Designing a nanobody against LptC

The surface this nanobody covered was a patch of beta strands and adjoining loops, where acidic side chains lay among tyrosines and threonines. It belonged to LptC, the periplasmic protein of the lipopolysaccharide export transporter, from a Poribacteria bacterium. All structures and binding effects here were predicted from modelled interfaces, and none was measured.

The target sequence: MLTFWNNTCLVFFMSLCLVVIGCEREEENQPAEPTPTQQLETFSMQHRKAGILKWTLVGDTSTTVGDSPQERGNKVVIQNPKVQIFEEGKVSLTLTAKTGKFFSTGPERENLFLYGEVVGVNEKGSLYTEELQWKNKDGTLYSPTEVKIVRGDSTWYGTEMVANPNLETVKMSKNQFKLYPKDEETNE

The starting nanobody: QVQLVESGGGLVQAGGSLRLSCAASGRTSSISAMGWFRQAQGKEREFVATISRRFGSKYYTNSVKGRFTISRDDATNTVYLQMNSLKPEDTAIYYCAASTSPRWSGIEQPSRYDYWGQGTQVTVSS

Modelled complex:
Amino acid sequence: MLTFWNNTCLVFFMSLCLVVIGCEREEENQPAEPTPTQQLETFSMQHRKAGILKWTLVGDTSTTVGDSPQERGNKVVIQNPKVQIFEEGKVSLTLTAKTGKFFSTGPERENLFLYGEVVGVNEKGSLYTEELQWKNKDGTLYSPTEVKIVRGDSTWYGTEMVANPNLETVKMSKNQFKLYPKDEETNE
Amino acid sequence: QVQLVESGGGLVQAGGSLRLSCAASGRTSSISAMGWFRQAQGKEREFVATISRRFGSKYYTNSVKGRFTISRDDATNTVYLQMNSLKPEDTAIYYCAASTSPRWSGIEQPSRYDYWGQGTQVTVSS
Repeated sequence: MLTFWNNTCLVFFMSLCLVVIGCEREEENQPAEPTPTQQLETFSMQHRKAGILKWTLVGDTSTTVGDSPQERGNKVVIQNPKVQIFEEGKVSLTLTAKTGKFFSTGPERENLFLYGEVVGVNEKGSLYTEELQWKNKDGTLYSPTEVKIVRGDSTWYGTEMVANPNLETVKMSKNQFKLYPKDEETNE
Repeated sequence: QVQLVESGGGLVQAGGSLRLSCAASGRTSSISAMGWFRQAQGKEREFVATISRRFGSKYYTNSVKGRFTISRDDATNTVYLQMNSLKPEDTAIYYCAASTSPRWSGIEQPSRYDYWGQGTQVTVSS
């Protein structure tokens, strides 16, 4: 699949299921879900900037959602996304979550939003949160929720995180995290 | 739905201590944070403290910092407020509250909490 991003190449990929589902229909309680007749479909997308691969996204299924007053911009909602962010040709961070959202238009155009049990892992450590946003223009990660970062024996907690994908530059709200693993009294 | 039941209120002399408990029941897996508010007679309900479910982050109003400690027991879905060095100004009805949103910003606002207990009276005498 081809993308419409000029110097940015996004490839949408829908794998045809190997299983022809006879569709056991119980549509009485399934009012609006159209036909994901296949739970084996995969969704794949990648982002390039000036020919350089910046990130990839793979997921189980996708749903297109249009512009709305509550959330401006057209978007794709992805189940069980796995994102790999590249720096200098190498994977700098691998992210997984329950749900992902990619905006193709609007104020969040080209940004990725990850929701639910978000986990990020690289060779330096791991990151845990409930919501994580990839701000494509800035090349940064943002979380408006609690964040736990584990790096070696250190565990850090904070909110409103801004970070680089390699997790070497991490800024959190004034709730300063402790170097030991237990929760201490912290306020922003 | 979620139900919250407070206990541990009472009468205590200034400088004394009390421990409040709030037990949550029902669909407790939806809870992202639990905390305490209080309302003195003739005043608006004010934030006291909250603790997050996932990572145990804590937040206190300034007037109780260093005197009150919030904690939790995940096995019993119970949150505690240990209140030390109590002052007459701490006299209020204390309400347990629970939020289902994972967002932390504005966690001191009552509107962020979806479930409320009935309250327990704390009275601190001079």

Numbering runs sequentially along each chain, without an antibody scheme. Every substitution was in the binder, in CDR2 (here positions 52 to 59) or CDR3 (102 to 105), and each step began from the working design, the best so far.

The first step changed Phe55 to Asp and Pro102 to Arg. Once these were made, the predicted interaction was severely undermined. Phe55 had rested against the target's Tyr128, Glu146, Lys148 and Tyr157, and Pro102 against its Glu130 and Thr145. The variant could not be placed reliably. A carboxylate seems a poor substitute for a ring beside Glu146, though either change could have been responsible.

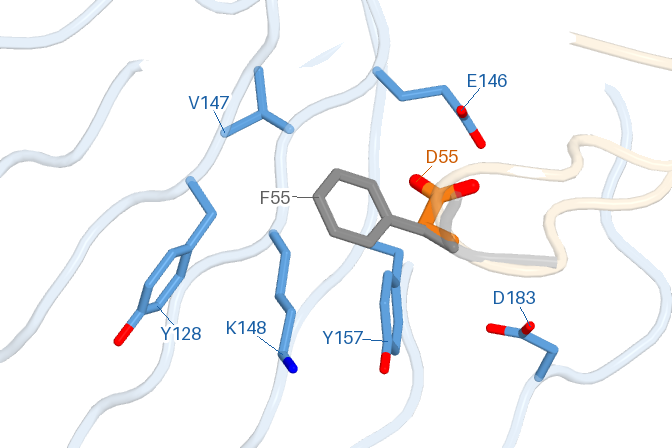
Phe55 to Asp, overlaid on the earlier pose near Tyr128, Glu146 and Tyr157, with the old side chain gray, the new one orange and target residues blue. Only one of the repeated predictions is pictured each time, with dashes for its possible hydrogen bonds; some don't hold up in repeat predictions, and the text doesn't count them.

Next came Gly56 to Arg, Arg103 to Phe and Trp104 to Thr. For this binder, the trio was predicted to hinder binding greatly. Gly56 had only grazed the target's Glu146, but Arg103 had formed a salt bridge with its Glu131, and Trp104 had leaned on its Thr159. No dependable pose emerged, perhaps because a charge pair and a broad ring were removed together.

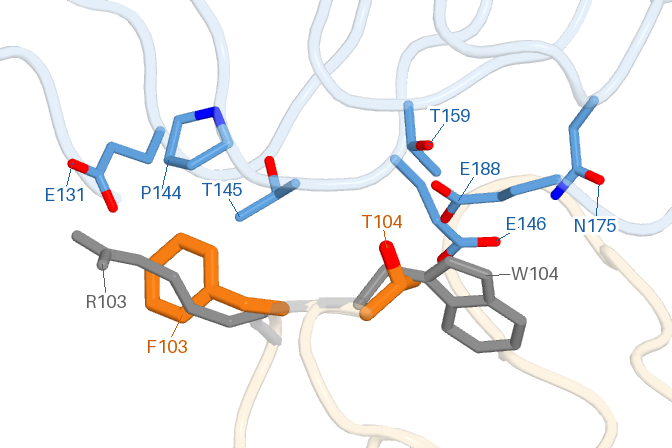
Arg103 to Phe and Trp104 to Thr, overlaid near the target's Glu131, Pro144 and Thr159.

The variant with Ser57 to Tyr had higher predicted affinity than the working design, and replaced it. Serine had hydrogen-bonded to the target's Glu146. In a shifted pose, tyrosine lay across the target's Tyr157 to Thr159 and Lys174 to Gln176, bonding to the Lys174 backbone. The binder's Pro102 lost touch with Glu130, while the backbones of its Arg54 and Phe55 gained hydrogen bonds to Glu146. The ring probably helped by covering surface beyond a serine's reach.

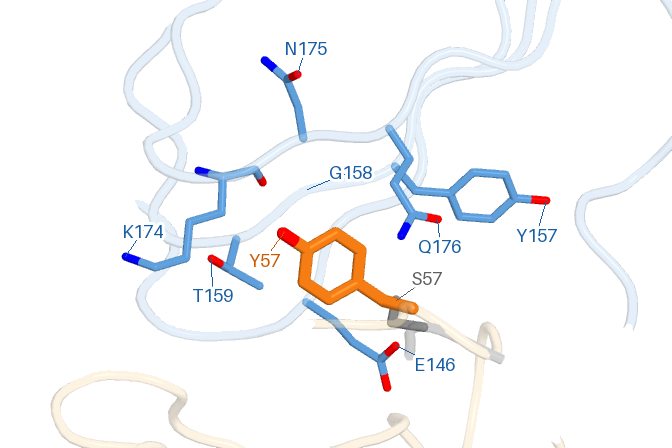
Ser57 to Tyr with the target's Glu146, Tyr157, Thr159 and Lys174.

Phe55 to Arg likely made the nanobody a far looser binder, by the model's estimate. The phenyl ring had sat among the target's Tyr128, Val147, Lys148 and Tyr157, and with arginine the binder found no settled position. Despite the neighbouring Glu146, this spot appeared to favor a flat, nonpolar group.

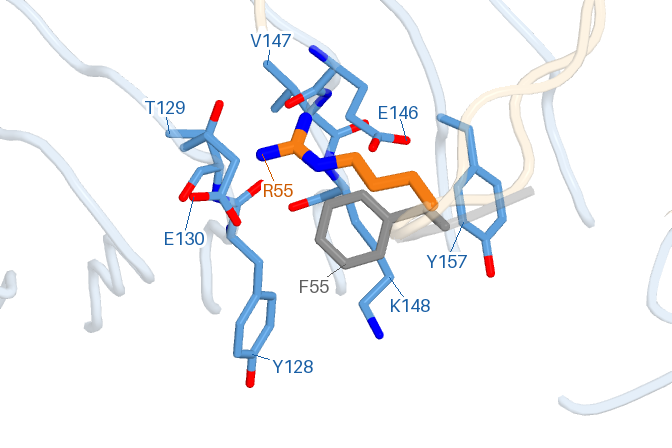
Phe55 to Arg, overlaid among the target's Tyr128, Glu146, Lys148 and Tyr157.

Then came Phe55 to Tyr, Arg103 to Lys and Ser105 to Tyr. It seemed from the prediction that this variant bound much less strongly than the working design. Its placement was uncertain. The first two changes preserved a ring and a positive charge at established contacts, while the third added bulk where serine had brushed the target's Pro144 and Glu160. The contacts did not reveal which mattered.

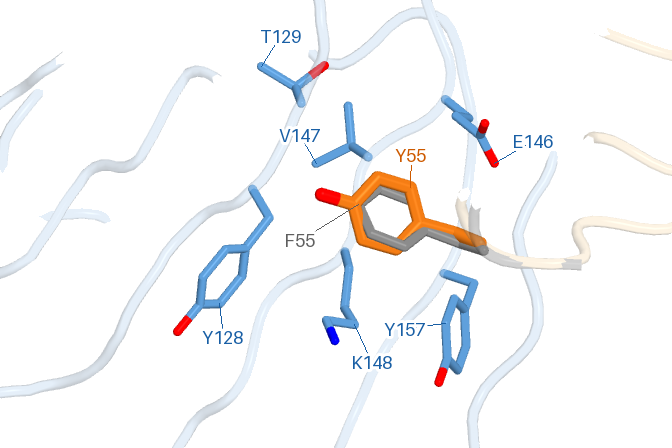
Phe55 to Tyr, overlaid among the target's Tyr128, Val147 and Tyr157.

For Ser52 to Lys, the model expected binding to fall steeply. Serine had hydrogen-bonded to the target's Glu146. Lysine could in principle pair with that acid, yet no credible complex formed, suggesting too little room for a long side chain.

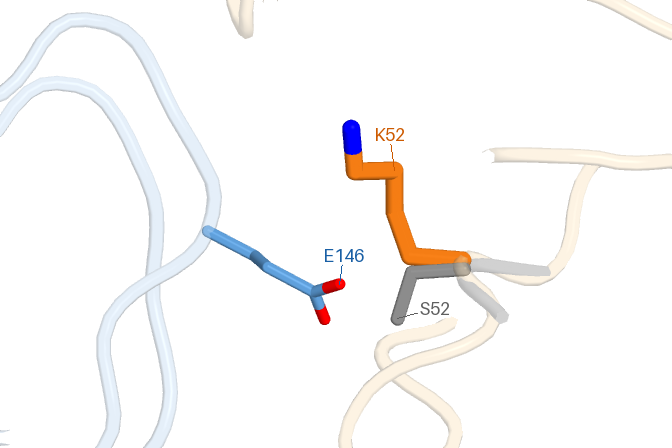
Ser52 to Lys, overlaid beside the target's Glu146.

Once Arg54 to Gly, Lys58 to Asn and Arg103 to Glu were made, the computed interaction was badly weakened. The arginines had formed salt bridges with the target's Glu130 and Glu131, respectively, and the Lys58 backbone had bonded to its Gln176. The pose became unreliable, plausibly because positive charge was stripped, and negative charge added, opposite an acidic patch.

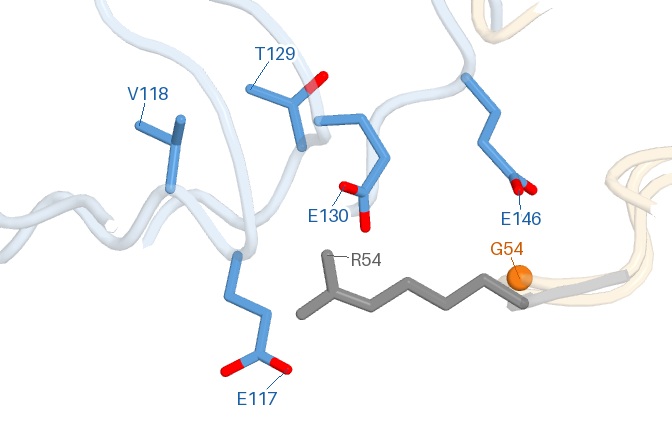
Arg54 to Gly, overlaid near the target's Glu117, Thr129 and Glu130.

Pairing Phe55 to Tyr with Gly56 to Pro was predicted to hinder binding severely. Both residues had lain by the target's Glu146, and the new loop could not be docked with any certainty. Proline may have distorted the backbone, or the added hydroxyl may have fitted poorly; the step could not separate them.

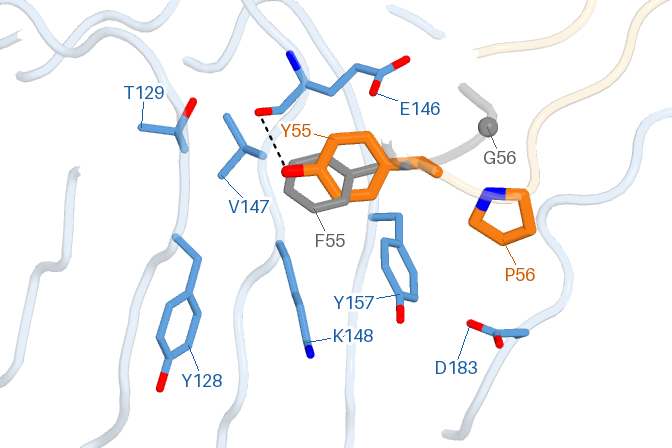
Phe55 to Tyr and Gly56 to Pro near the target's Tyr128, Glu146 and Tyr157.

With Ser52 to Ile and Tyr57 to Glu, predicted affinity was far lower than the working design's, and no clear pose remained. Isoleucine could not offer serine's hydrogen bond to the target's Glu146, while glutamate replaced the ring covering its Tyr157 to Thr159 with a charge. Either could have disrupted the fit.

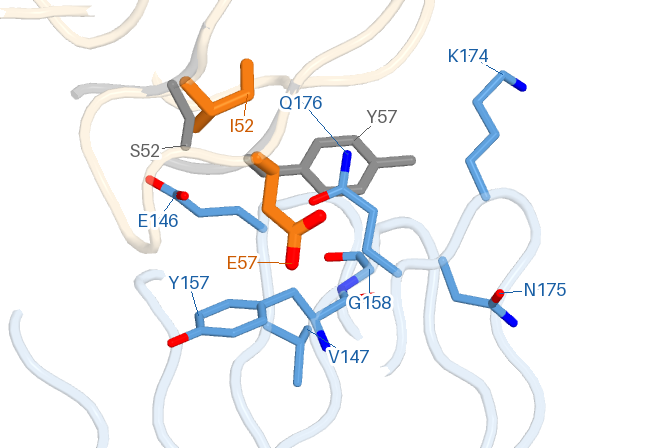
Tyr57 to Glu and Ser52 to Ile, overlaid near the target's Glu146, Tyr157 and Lys174.

Gly56 to His with Ser105 to Asp likely gave a looser binder, according to the model. Histidine skimmed the target's Glu185 instead of Glu146, and aspartate, like serine, stayed at the fringe of Pro144 and Glu160. The backbone bonds from the binder's Arg54 and Phe55 to Glu146 disappeared. Losing glycine's flexibility might explain that, although an acid near Glu160 could also have contributed.

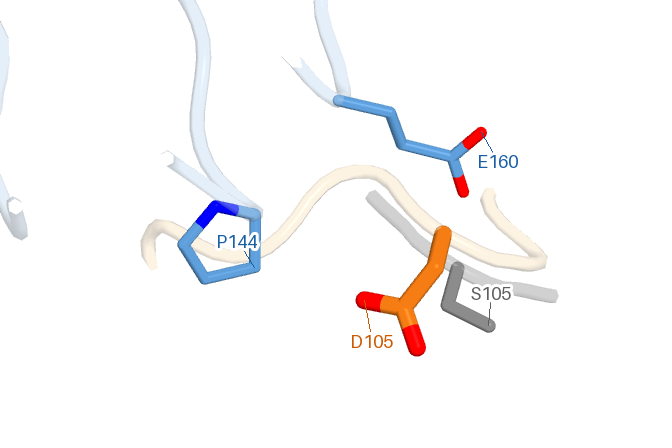
Ser105 to Asp beside the target's Pro144 and Glu160.

The Phe55 to Pro variant seemed, in the modelling, to bind far less strongly. No trustworthy arrangement was found. Proline lacks both the aromatic ring that had met the target's Tyr128 and Tyr157 and the backbone NH that can donate a hydrogen bond to Glu146, so the cost was probably twofold.

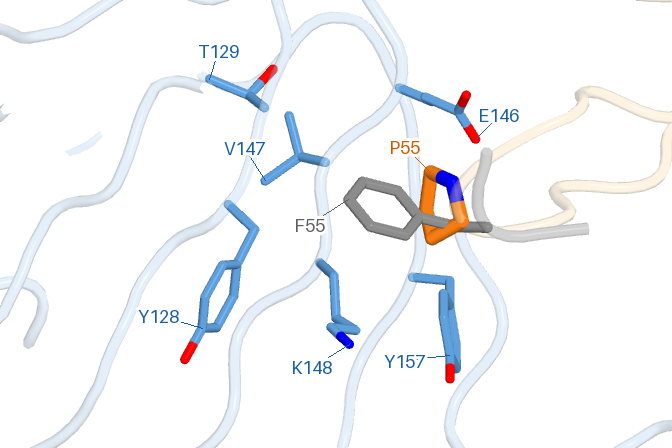
Phe55 to Pro, overlaid among the target's Tyr128, Glu146 and Tyr157.

For Tyr59 to Arg, Pro102 to Val and Ser105 to Pro, the model expected binding to rise, and all three were carried forward. Tyr59 had touched the target's Lys174; arginine instead hydrogen-bonded to Thr159 and formed a salt bridge with Glu160. Val102 kept the contact with Thr145 and added Glu130. Pro105 settled against Pro144 and Glu160, which serine had hardly reached. Charge pairing and closer packing were both plausible contributors.

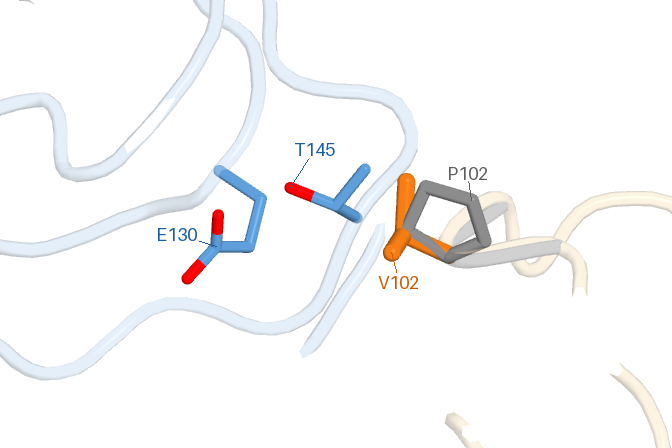
Pro102 to Val beside the target's Glu130 and Thr145.

Once Ser52 to Pro, Arg53 to Tyr and Phe55 to Asp were made, the modelled interaction was heavily undermined. All three positions had bordered the target's Glu146, Arg53 only marginally. With serine's hydroxyl and the phenyl ring gone, and a new acid likely facing that glutamate, the binder had no convincing placement.

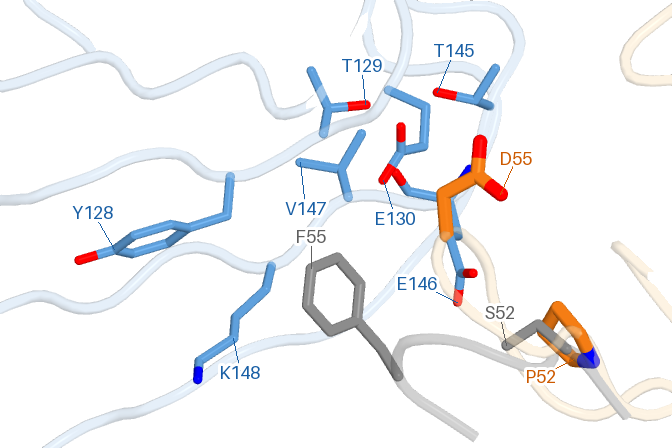
Phe55 to Asp and Ser52 to Pro, overlaid near the target's Tyr128, Glu146 and Lys148.

Ser52 to Ala, with Val102 to Pro, was predicted to help binding, and this became the working design. Alanine exchanged serine's hydrogen bond to the target's Glu146 for simple packing, while the restored proline kept Thr145 and gave up Glu130. The backbones of the binder's Gly56 and Tyr57 now bonded to Glu146, and Tyr57 also pressed against it. Removing the hydroxyl may have let the loop close around the carboxylate, but alanine was never tested alone.

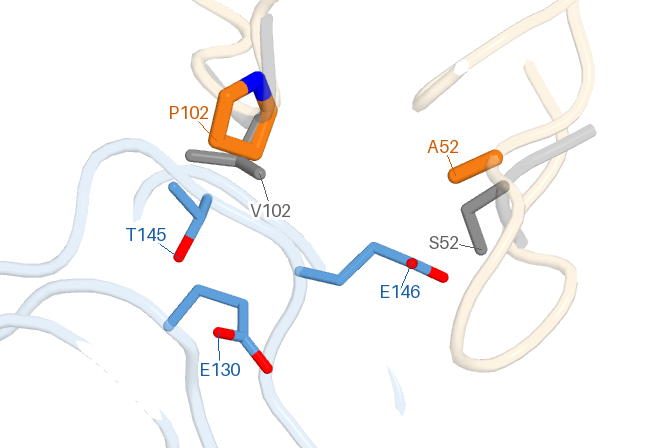
Val102 to Pro and Ser52 to Ala with the target's Glu130, Thr145 and Glu146.

The combination of Tyr57 to Met, Arg103 to Asp and Pro105 to Ser had much lower computed affinity. Its pose was unresolved. Methionine lacked the ring and hydroxyl of Tyr57, which by then hydrogen-bonded to the target's Ser173. Aspartate would be expected to repel the target's Glu131, and serine offered less surface to Pro144.

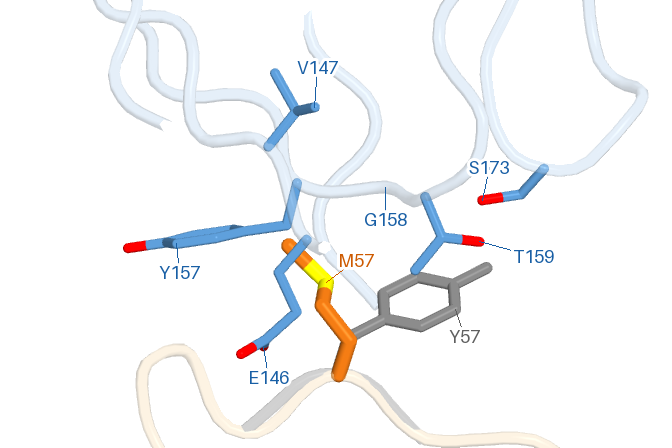
Tyr57 to Met, overlaid near the target's Glu146, Tyr157 and Ser173.

Ala52 to Tyr with Arg59 to Tyr was predicted to make a far looser binder. Tyr52 reached the target's Thr159 as well as Glu146, but the pose shifted and the binder's Gly56 and Tyr57 lost their hold on Glu146. Tyr59 made no lasting contact where arginine had engaged Thr159 and Glu160. Crowding and the missing salt bridge may both have counted.

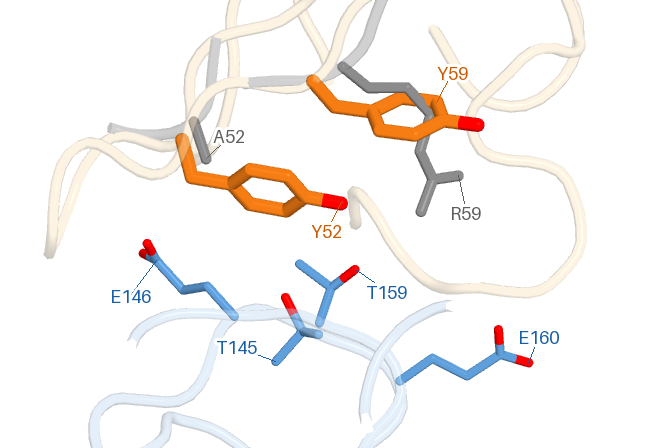
Arg59 to Tyr and Ala52 to Tyr near the target's Glu146, Thr159 and Glu160.

With Arg59 to Asp and Trp104 to Ser, the nanobody seemed to bind much less strongly in the prediction. Trp104 had covered the target's Thr145 and Thr159 and bonded backbone to backbone with Pro144. The variant could not be positioned dependably, consistent with losing that ring and setting an acid opposite the target's Glu160.

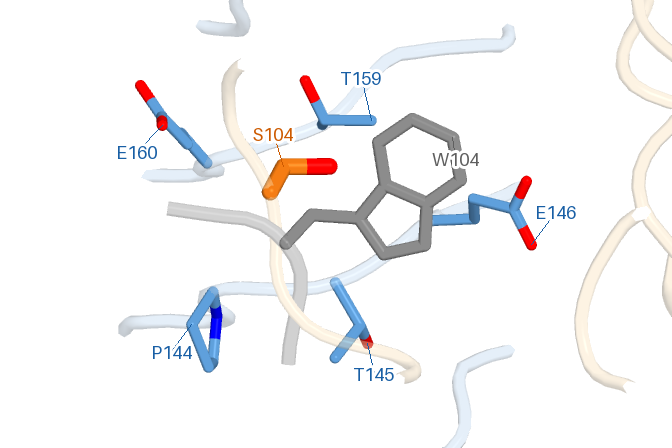
Trp104 to Ser, overlaid near the target's Pro144, Thr145 and Thr159.

The best design overall carried Ser52 to Ala, Ser57 to Tyr, Tyr59 to Arg and Ser105 to Pro, with position 102 back at proline. Its predicted binding was far better than the starting nanobody's, and its modelled interface was moderately confident.

The final sequence: QVQLVESGGGLVQAGGSLRLSCAASGRTSSISAMGWFRQAQGKEREFVATIARRFGYKRYTNSVKGRFTISRDDATNTVYLQMNSLKPEDTAIYYCAASTSPRWPGIEQPSRYDYWGQGTQVTVSS

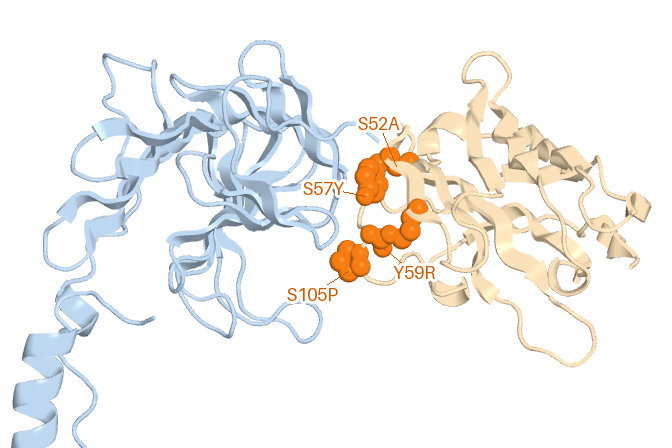
The final complex, with the target pale blue, the binder pale orange and side chains that differ from the start as orange spheres.

For this target, the predictions favored a CDR2 that wrapped Glu146 in backbone hydrogen bonds from binder positions 54 to 57, with a small residue at 52 and glycine at 56. They favored phenylalanine at 55 against the target's Tyr128 and Tyr157, and tyrosine at 57 over its Tyr157 to Thr159. Binder arginines at 54, 103 and 59 matched the target's Glu130, Glu131 and Glu160, while Pro102, Trp104 and Pro105 covered the loop around its Pro144 and Thr145, though these choices were tested only in combination. The predictions argued against a long side chain at 52, against charge or proline at 55 and, less directly, against adding acids opposite this acidic surface.